Editing a helical minibinder against a DUF4303 protein

The starting design was a 63-residue minibinder with two helices joined by a loop, set against a DUF4303 domain-containing protein from Gammaproteobacteria. All structures and binding effects described here were computed, and none was measured.

Target: MSFQKLQQKIVAAGKKAFPAIRAQHPDEQFYFFGLYTSGSYSYVTPTCSTYQGLKEVVEAYQTEAYFAAMPKDELVKSLKWSPCDSPLHTEGEDYFEELDAELLFIDEELDRLYSGKPDEKEVDAFVHQIENCLIQAMKELDAAGVFGTPEERAQVTLGIMMGDQSTEDRIRFVKALNPPDLAEQFVLDQAEF

Starting design: KYERHIAKLEALIARFQEFLKNPGLAPEYRRILESDIEQFRKLIVRNQVKAEAERRAARGGGS

Backbone model:
Amino acid sequence: MSFQKLQQKIVAAGKKAFPAIRAQHPDEQFYFFGLYTSGSYSYVTPTCSTYQGLKEVVEAYQTEAYFAAMPKDELVKSLKWSPCDSPLHTEGEDYFEELDAELLFIDEELDRLYSGKPDEKEVDAFVHQIENCLIQAMKELDAAGVFGTPEERAQVTLGIMMGDQSTEDRIRFVKALNPPDLAEQFVLDQAEF
Amino acid sequence: KYERHIAKLEALIARFQEFLKNPGLAPEYRRILESDIEQFRKLIVRNQVKAEAERRAARGGGS
């Protein structure tokens, strides 16, 4: 079963990557850990964000006149949940190189399903299998304690993200992966977008 | 390491550009592939910037 194998490989990779990322940044306060992928699911990498990294990226943006003129609070809100802008985005990705065969299978199946006149139900069912695989892998990693002590975990949001992801999908993943109080705070942060 | 990631992203872009030549490709999938190509290009630039920064740090440490 390709999805069962993919899930097992993501969990094995994450058990190495997320503790290594945390160990490399012991003086930083993490607020987000996740898996980052594409709309075609052609790669899966870790992504994470810290408040120190957020400050760094805000300051980098402010060196450009357009962003320097923007209210700082607005810029901070726009960058806080943008994994591509995190200085730590894709850190630990080398641990995920073992996924290539399974991701190739997914890529080939999506190409097949989208050729000609796609059956919407068949496409949706396949995409939901991929999403469930990612969700279950993150749940296993969380249960294994890779995202910190219980006290640290309470301050961290888990997610599954990709470029051009809808707000609805971002929220759905966060609700699946986090306690209600963290998920509700994430929803409030999205309300202005 | 950055060069390897860039090569992987470039290979994905090339493959997706070949898919986009198919006139029978569903419009929804076109949008997905085009969006992914755009994101891959951003990641390539990010890796190039990091590789250059690492190279400058190594030269500074070696001089």

The binder's first helix lay along an acidic stretch of the target, with R4, K8 and R15 forming salt bridges to target D94, E97, D100 and D107. Its connecting loop and the start of its second helix rested near target Y114. The rest of that helix crossed the target's S38–Y43 loop and reached the backbone around target C84–P87. Each mutant was made from, and compared with, the best design up to that point, called the parent sequence.

1. The first mutant changed D to H at position 36, in the second helix, and was predicted to bind far worse. Binder D36 had sat against target S38, hydrogen bonding to the backbone of G39 and S40 and to the S40 side chain. The mutant could not be placed reliably on the target. A small carboxylate suits a loop offering backbone NH and hydroxyl groups, and a bulkier, mostly neutral ring probably could not replace it.

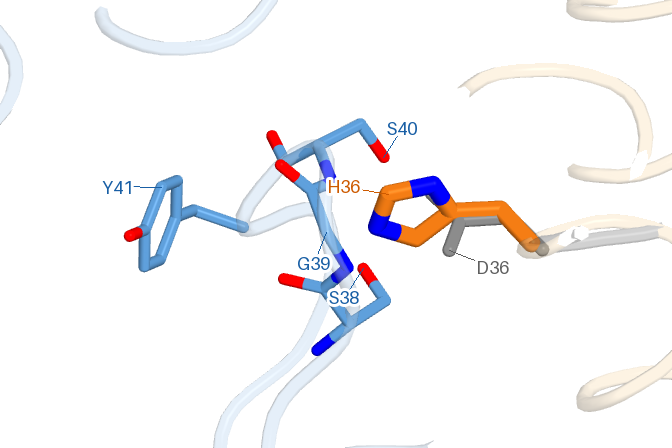
D to H at position 36, overlaid on the earlier design's pose near target S38, G39, S40 and Y41, with the old side chain gray, the new one orange and target residues blue. The close-ups each come from a single predicted structure, whose polar contacts are dashed; the text counts only contacts that most of the models share.

2. Changing D to S at position 36 gave a large predicted loss, again with no trustworthy bound arrangement. Serine is small, so crowding alone could not explain both results. The target's G39–S40 loop seemed to need the charge and reach of aspartate. D36 stayed.

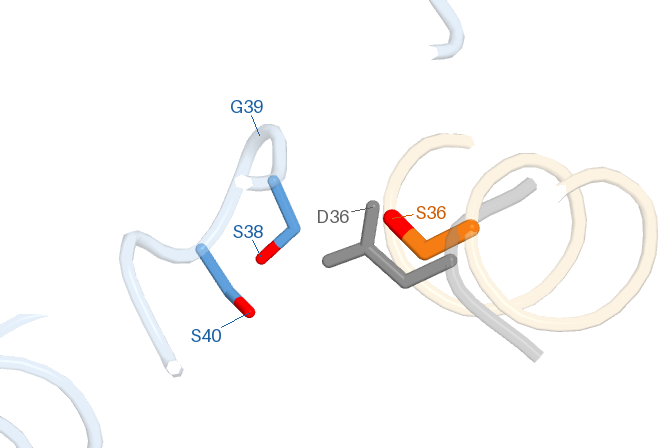
D to S at position 36, with target S38, G39 and S40.

3. With K to R at position 8, in the first helix, the modelled interaction got stronger. The lysine had paired with target D100. Arginine kept that salt bridge, added one to target E93 and lay against E97, although binder F16 and L43 lost contact with target S40 and Y43, respectively. Its broad guanidinium group probably suited the clustered carboxylates better. This mutant became the parent sequence.

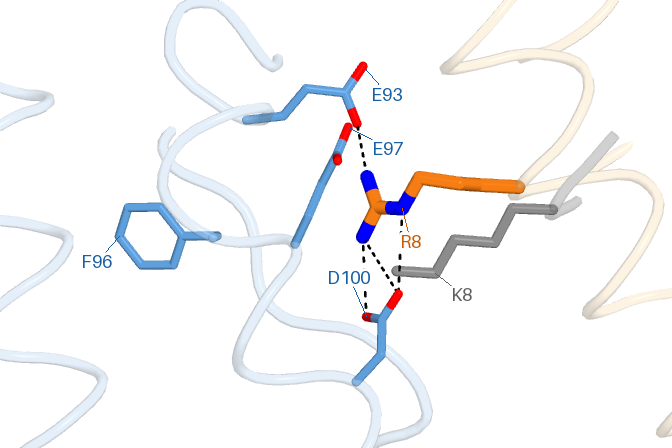
K to R at position 8, with target E93, F96, E97 and D100.

4. L to F at position 25, in the loop, and L to Y at position 43, in the second helix, were together expected to hurt. Both leucines had only grazed the target. The phenylalanine now met target D111, while the tyrosine hydrogen bonded to target Y43 and H89 and touched T90. However, binder H5, L12 and F40 lost contacts with target E93, Y43 and S38, respectively. The larger rings may have shifted the binder, but neither was tested alone and neither was kept.

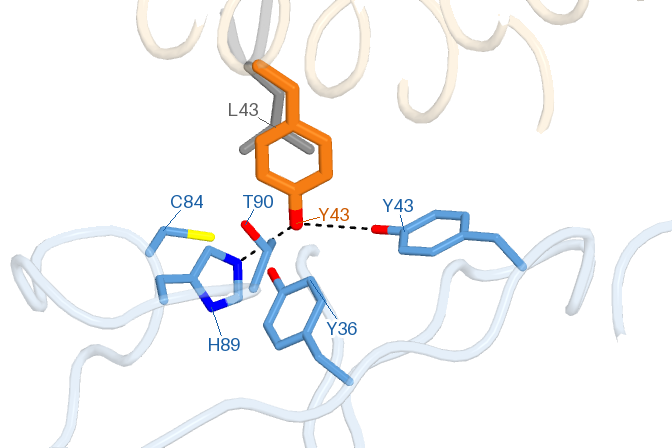
L to Y at position 43, with target Y36, Y43, C84, H89 and T90.

5. A mutant with H to K at position 5, in the first helix, and R to K at position 46, in the second, was less likely to bind, by the model. K5 replaced the histidine's hydrogen bond to target E93 with a salt bridge. K46 only brushed target C84 and H89, where arginine had bonded to the backbone of C84 and S86. Lysine is less able to span several carbonyls, a plausible cost, though the edits were not separated. Both were dropped.

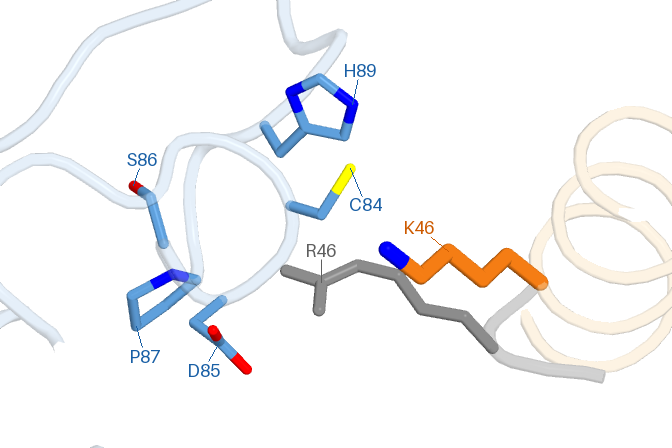
R to K at position 46, with target C84, D85, S86, P87 and H89.

6. N to H at position 47, late in the second helix, produced a predicted gain. The asparagine had made no lasting contact, whereas histidine hydrogen bonded to target E93. Binder H5 and R8 gave up their bonds to E93, but both lay against target E97, and binder F19 and L43 settled against target D111 and Y43, respectively. Letting the second helix engage E93 may have improved the overall fit. H47 joined the parent sequence.

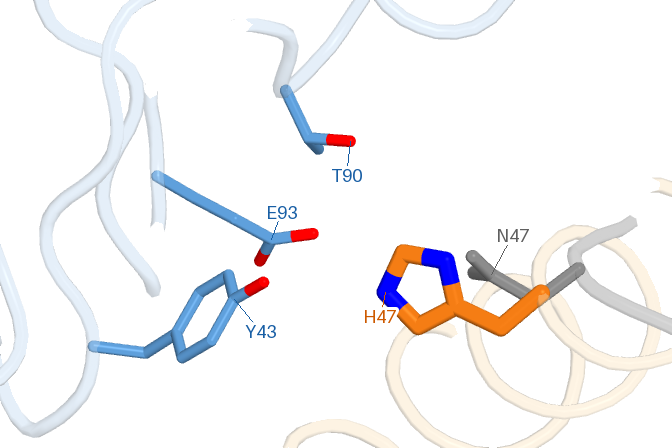
N to H at position 47, with target Y43, T90 and E93.

7. The modelled interaction got weaker with R to S at position 15, in the first helix, plus A to L at position 26, in the loop. Serine lost the arginine's salt bridge to target D107 and its contact with L104. Leucine still touched target Y114 and P118, but the backbone hydrogen bonds from binder 26 to target Y114 and from binder G24 to target G116 disappeared. Either the missing charge or the bulkier loop could have been responsible. The parent sequence stood.

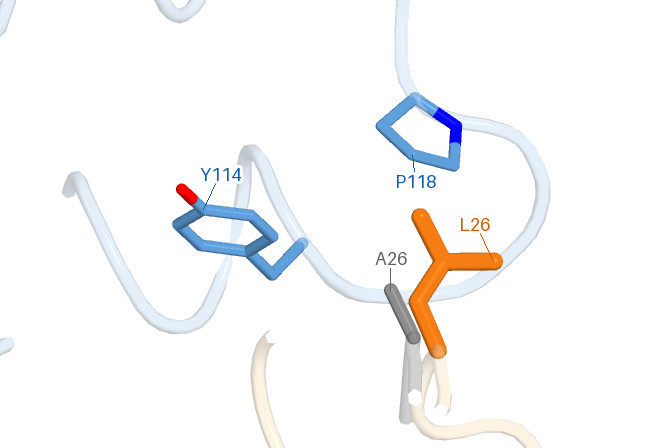
A to L at position 26, with target Y114 and P118.

8. After changing F to W at position 16, in the first helix, the binder was predicted to bind much worse. Phenylalanine had rested on target S42, and tryptophan touched both S42 and D107. These contacts did not explain the loss, though the larger ring may have fitted poorly between the binder's helices and the target. F16 was retained.

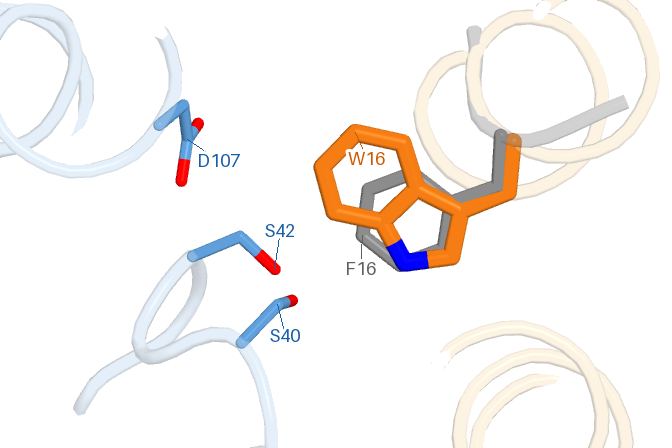
F to W at position 16, with target S40, S42 and D107.

9. I to V at position 13, in the first helix, left predicted binding about the same. Neither side chain made sustained contact with the target, so removing a methyl group had little to disturb at the interface. The edit was not carried forward.

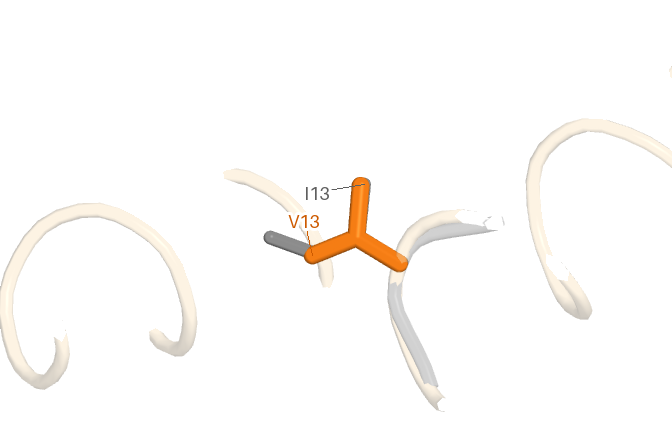
I to V at position 13, with no target residue near enough to draw.

10. S to N at position 35, in the second helix, made no appreciable predicted difference. Serine had just skimmed target D164, and the longer asparagine formed a hydrogen bond with it. Such a bond may do little more than replace one with water. The parent sequence kept its serine.

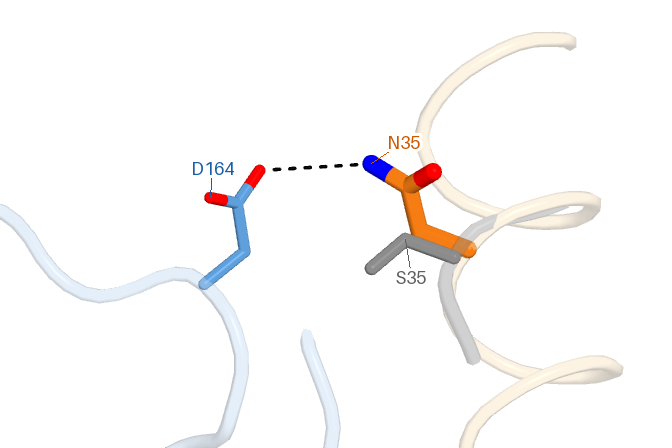
S to N at position 35, with target D164.

11. Combining F to W at position 16 with R to I at position 46 gave a predicted loss. W16 touched target S40 and D107 as well as S42. Isoleucine lay against target C84 but could not make arginine's hydrogen bonds to the backbone of S86, P87 and H89. Binder Q39 gained contacts with target T37, S38 and Y43, while the binder loop's backbone bonds and the D36 contact with target S38 went missing. The loss was milder than with W16 alone, so I46 apparently offset some of it, perhaps by letting the binder shift. Neither edit was adopted.

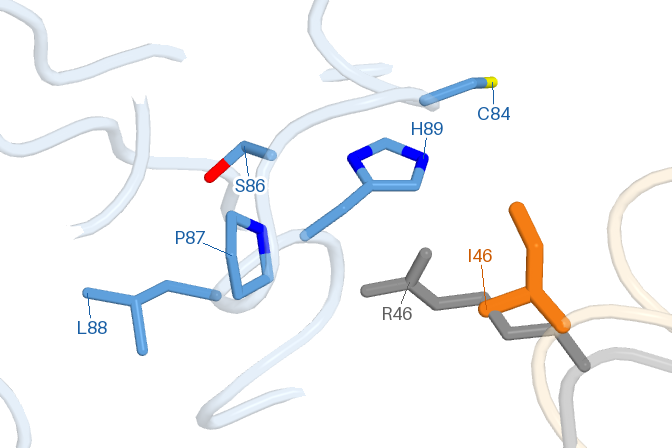
R to I at position 46, with target C84, S86, P87, L88 and H89.

12. R to H at position 8 together with A to R at position 26 made the modelled interaction far weaker. The shorter, mostly neutral histidine touched target D100 without a salt bridge and no longer reached E97. R26 kept contact with target P118 but lost alanine's contact and backbone bond with Y114, and binder G24 lost its bond to target G116. Lost charge pairing and a crowded loop were both plausible causes, and both edits were discarded.

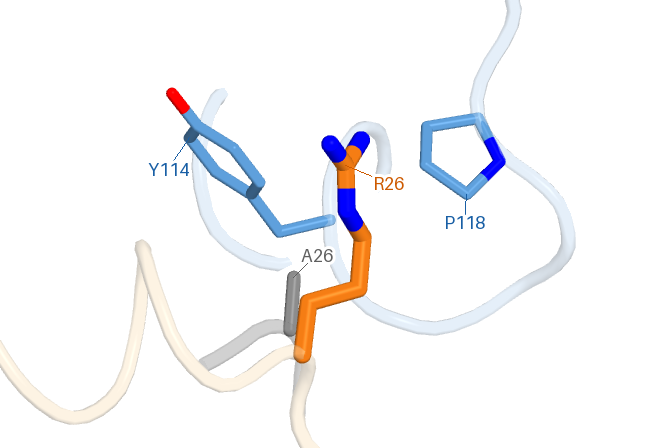
A to R at position 26, with target Y114 and P118.

13. Y to A at position 29, early in the second helix, was expected to hurt. Tyrosine had covered target L110, D111 and Y114, while alanine reached only Y114. Binder I32 picked up a contact with that target tyrosine, but this apparently did not replace the ring's coverage of a partly hydrophobic patch. Y29 remained.

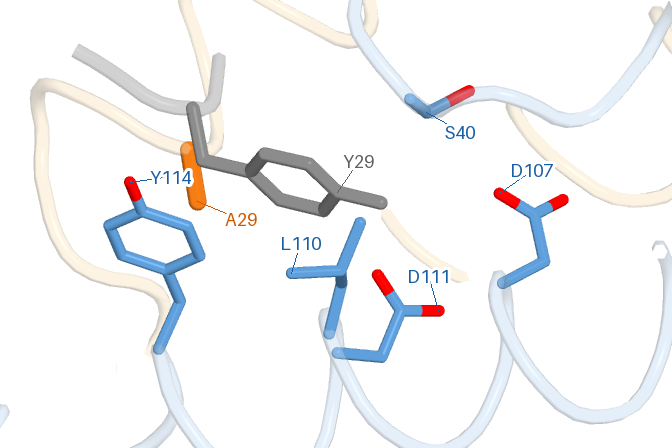
Y to A at position 29, with target S40, D107, L110, D111 and Y114.

14. Predicted binding held roughly level with L to V at position 12, in the first helix. Leucine had leaned on target Y43, whereas the shorter valine only grazed target S42. Binder F16, F19 and L25 gained contacts with target S40, D107 and Y114, respectively, which may have compensated. The parent sequence was unchanged.

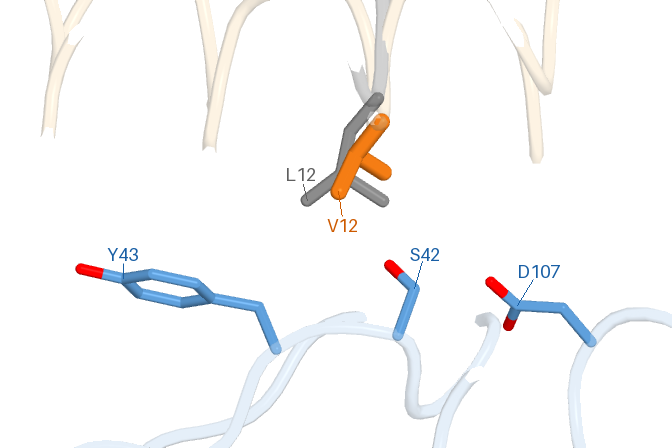
L to V at position 12, with target S42, Y43 and D107.

15. With K to M at position 1, at the N terminus, and F to K at position 19, in the first helix, the mutant was predicted to bind better. Position 1 had only a glancing contact with target D94 either way. F19 had lain against target D111, and lysine kept that contact while forming salt bridges to D107 and D111. The gain came despite losing the binder loop's backbone bonds to target Y114 and G116. Putting a positive charge beside these acids was the likelier cause, although it was not isolated. Both edits entered the parent sequence.

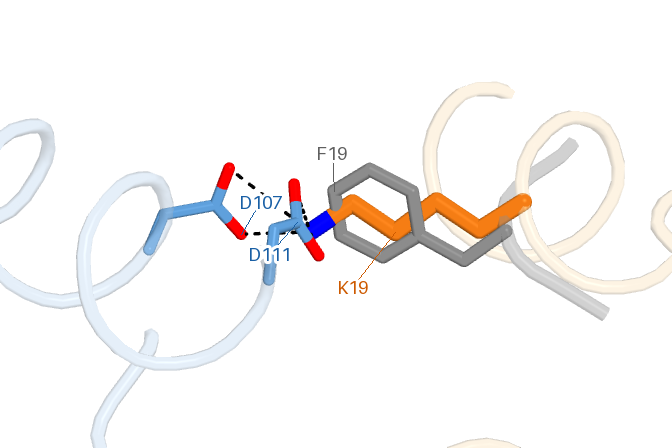
F to K at position 19, with target D107 and D111.

16. I to V at position 13, repeated on the new parent sequence, was neutral in the prediction. The position still had no persistent target contact. Binder F16, I32 and H47 gained contacts with target S40, Y114 and E93, respectively, to no evident benefit, and the edit was left out.

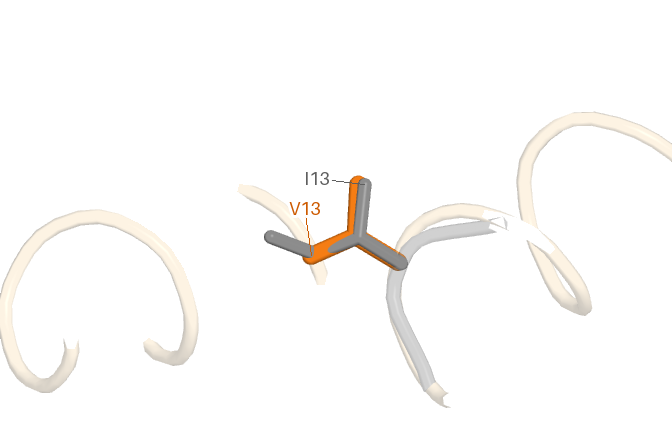
I to V at position 13, with no target residue within drawing range.

The best design was mutant 15, carrying K to M at position 1, K to R at position 8, F to K at position 19 and N to H at position 47. It was predicted to bind far better than the starting design, with a confidently modelled interface.

Final design: MYERHIARLEALIARFQEKLKNPGLAPEYRRILESDIEQFRKLIVRHQVKAEAERRAARGGGS

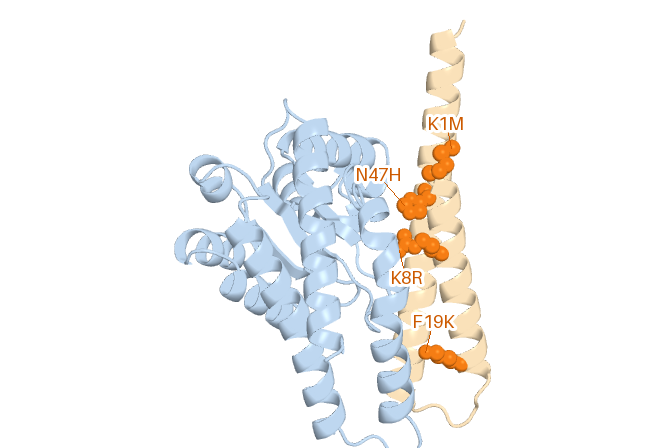
The whole final complex, with the target pale blue, the binder pale orange and side chains that differ from the start as orange spheres.

For this target, the predictions favored long, positively charged side chains along the first helix: binder R4 facing target D94 and E97, R8 facing D100, R15 facing D107, and K19 facing D107 and D111. On the second helix, they favored aspartate at 36 for the target's G39–S40 loop, a tyrosine ring at 29 over target L110 and Y114, and histidine at 47 to bond with target E93. Binder I32, F40 and L43 supplied hydrophobic contact along the target's S38–Y43 loop. Binder R46 bonded to the target's C84–H89 backbone, though it was never shown to be essential.

The predictions argued most clearly against replacing binder D36, enlarging F16 to tryptophan or trimming Y29 to alanine. Bulk at 25, 26 or 43 and loss of charge at 8 or 15 also looked unfavorable, but were tested only in paired edits. Conservative edits at 12, 13 and 35 mattered little, and added contacts alone were a poor guide to predicted binding.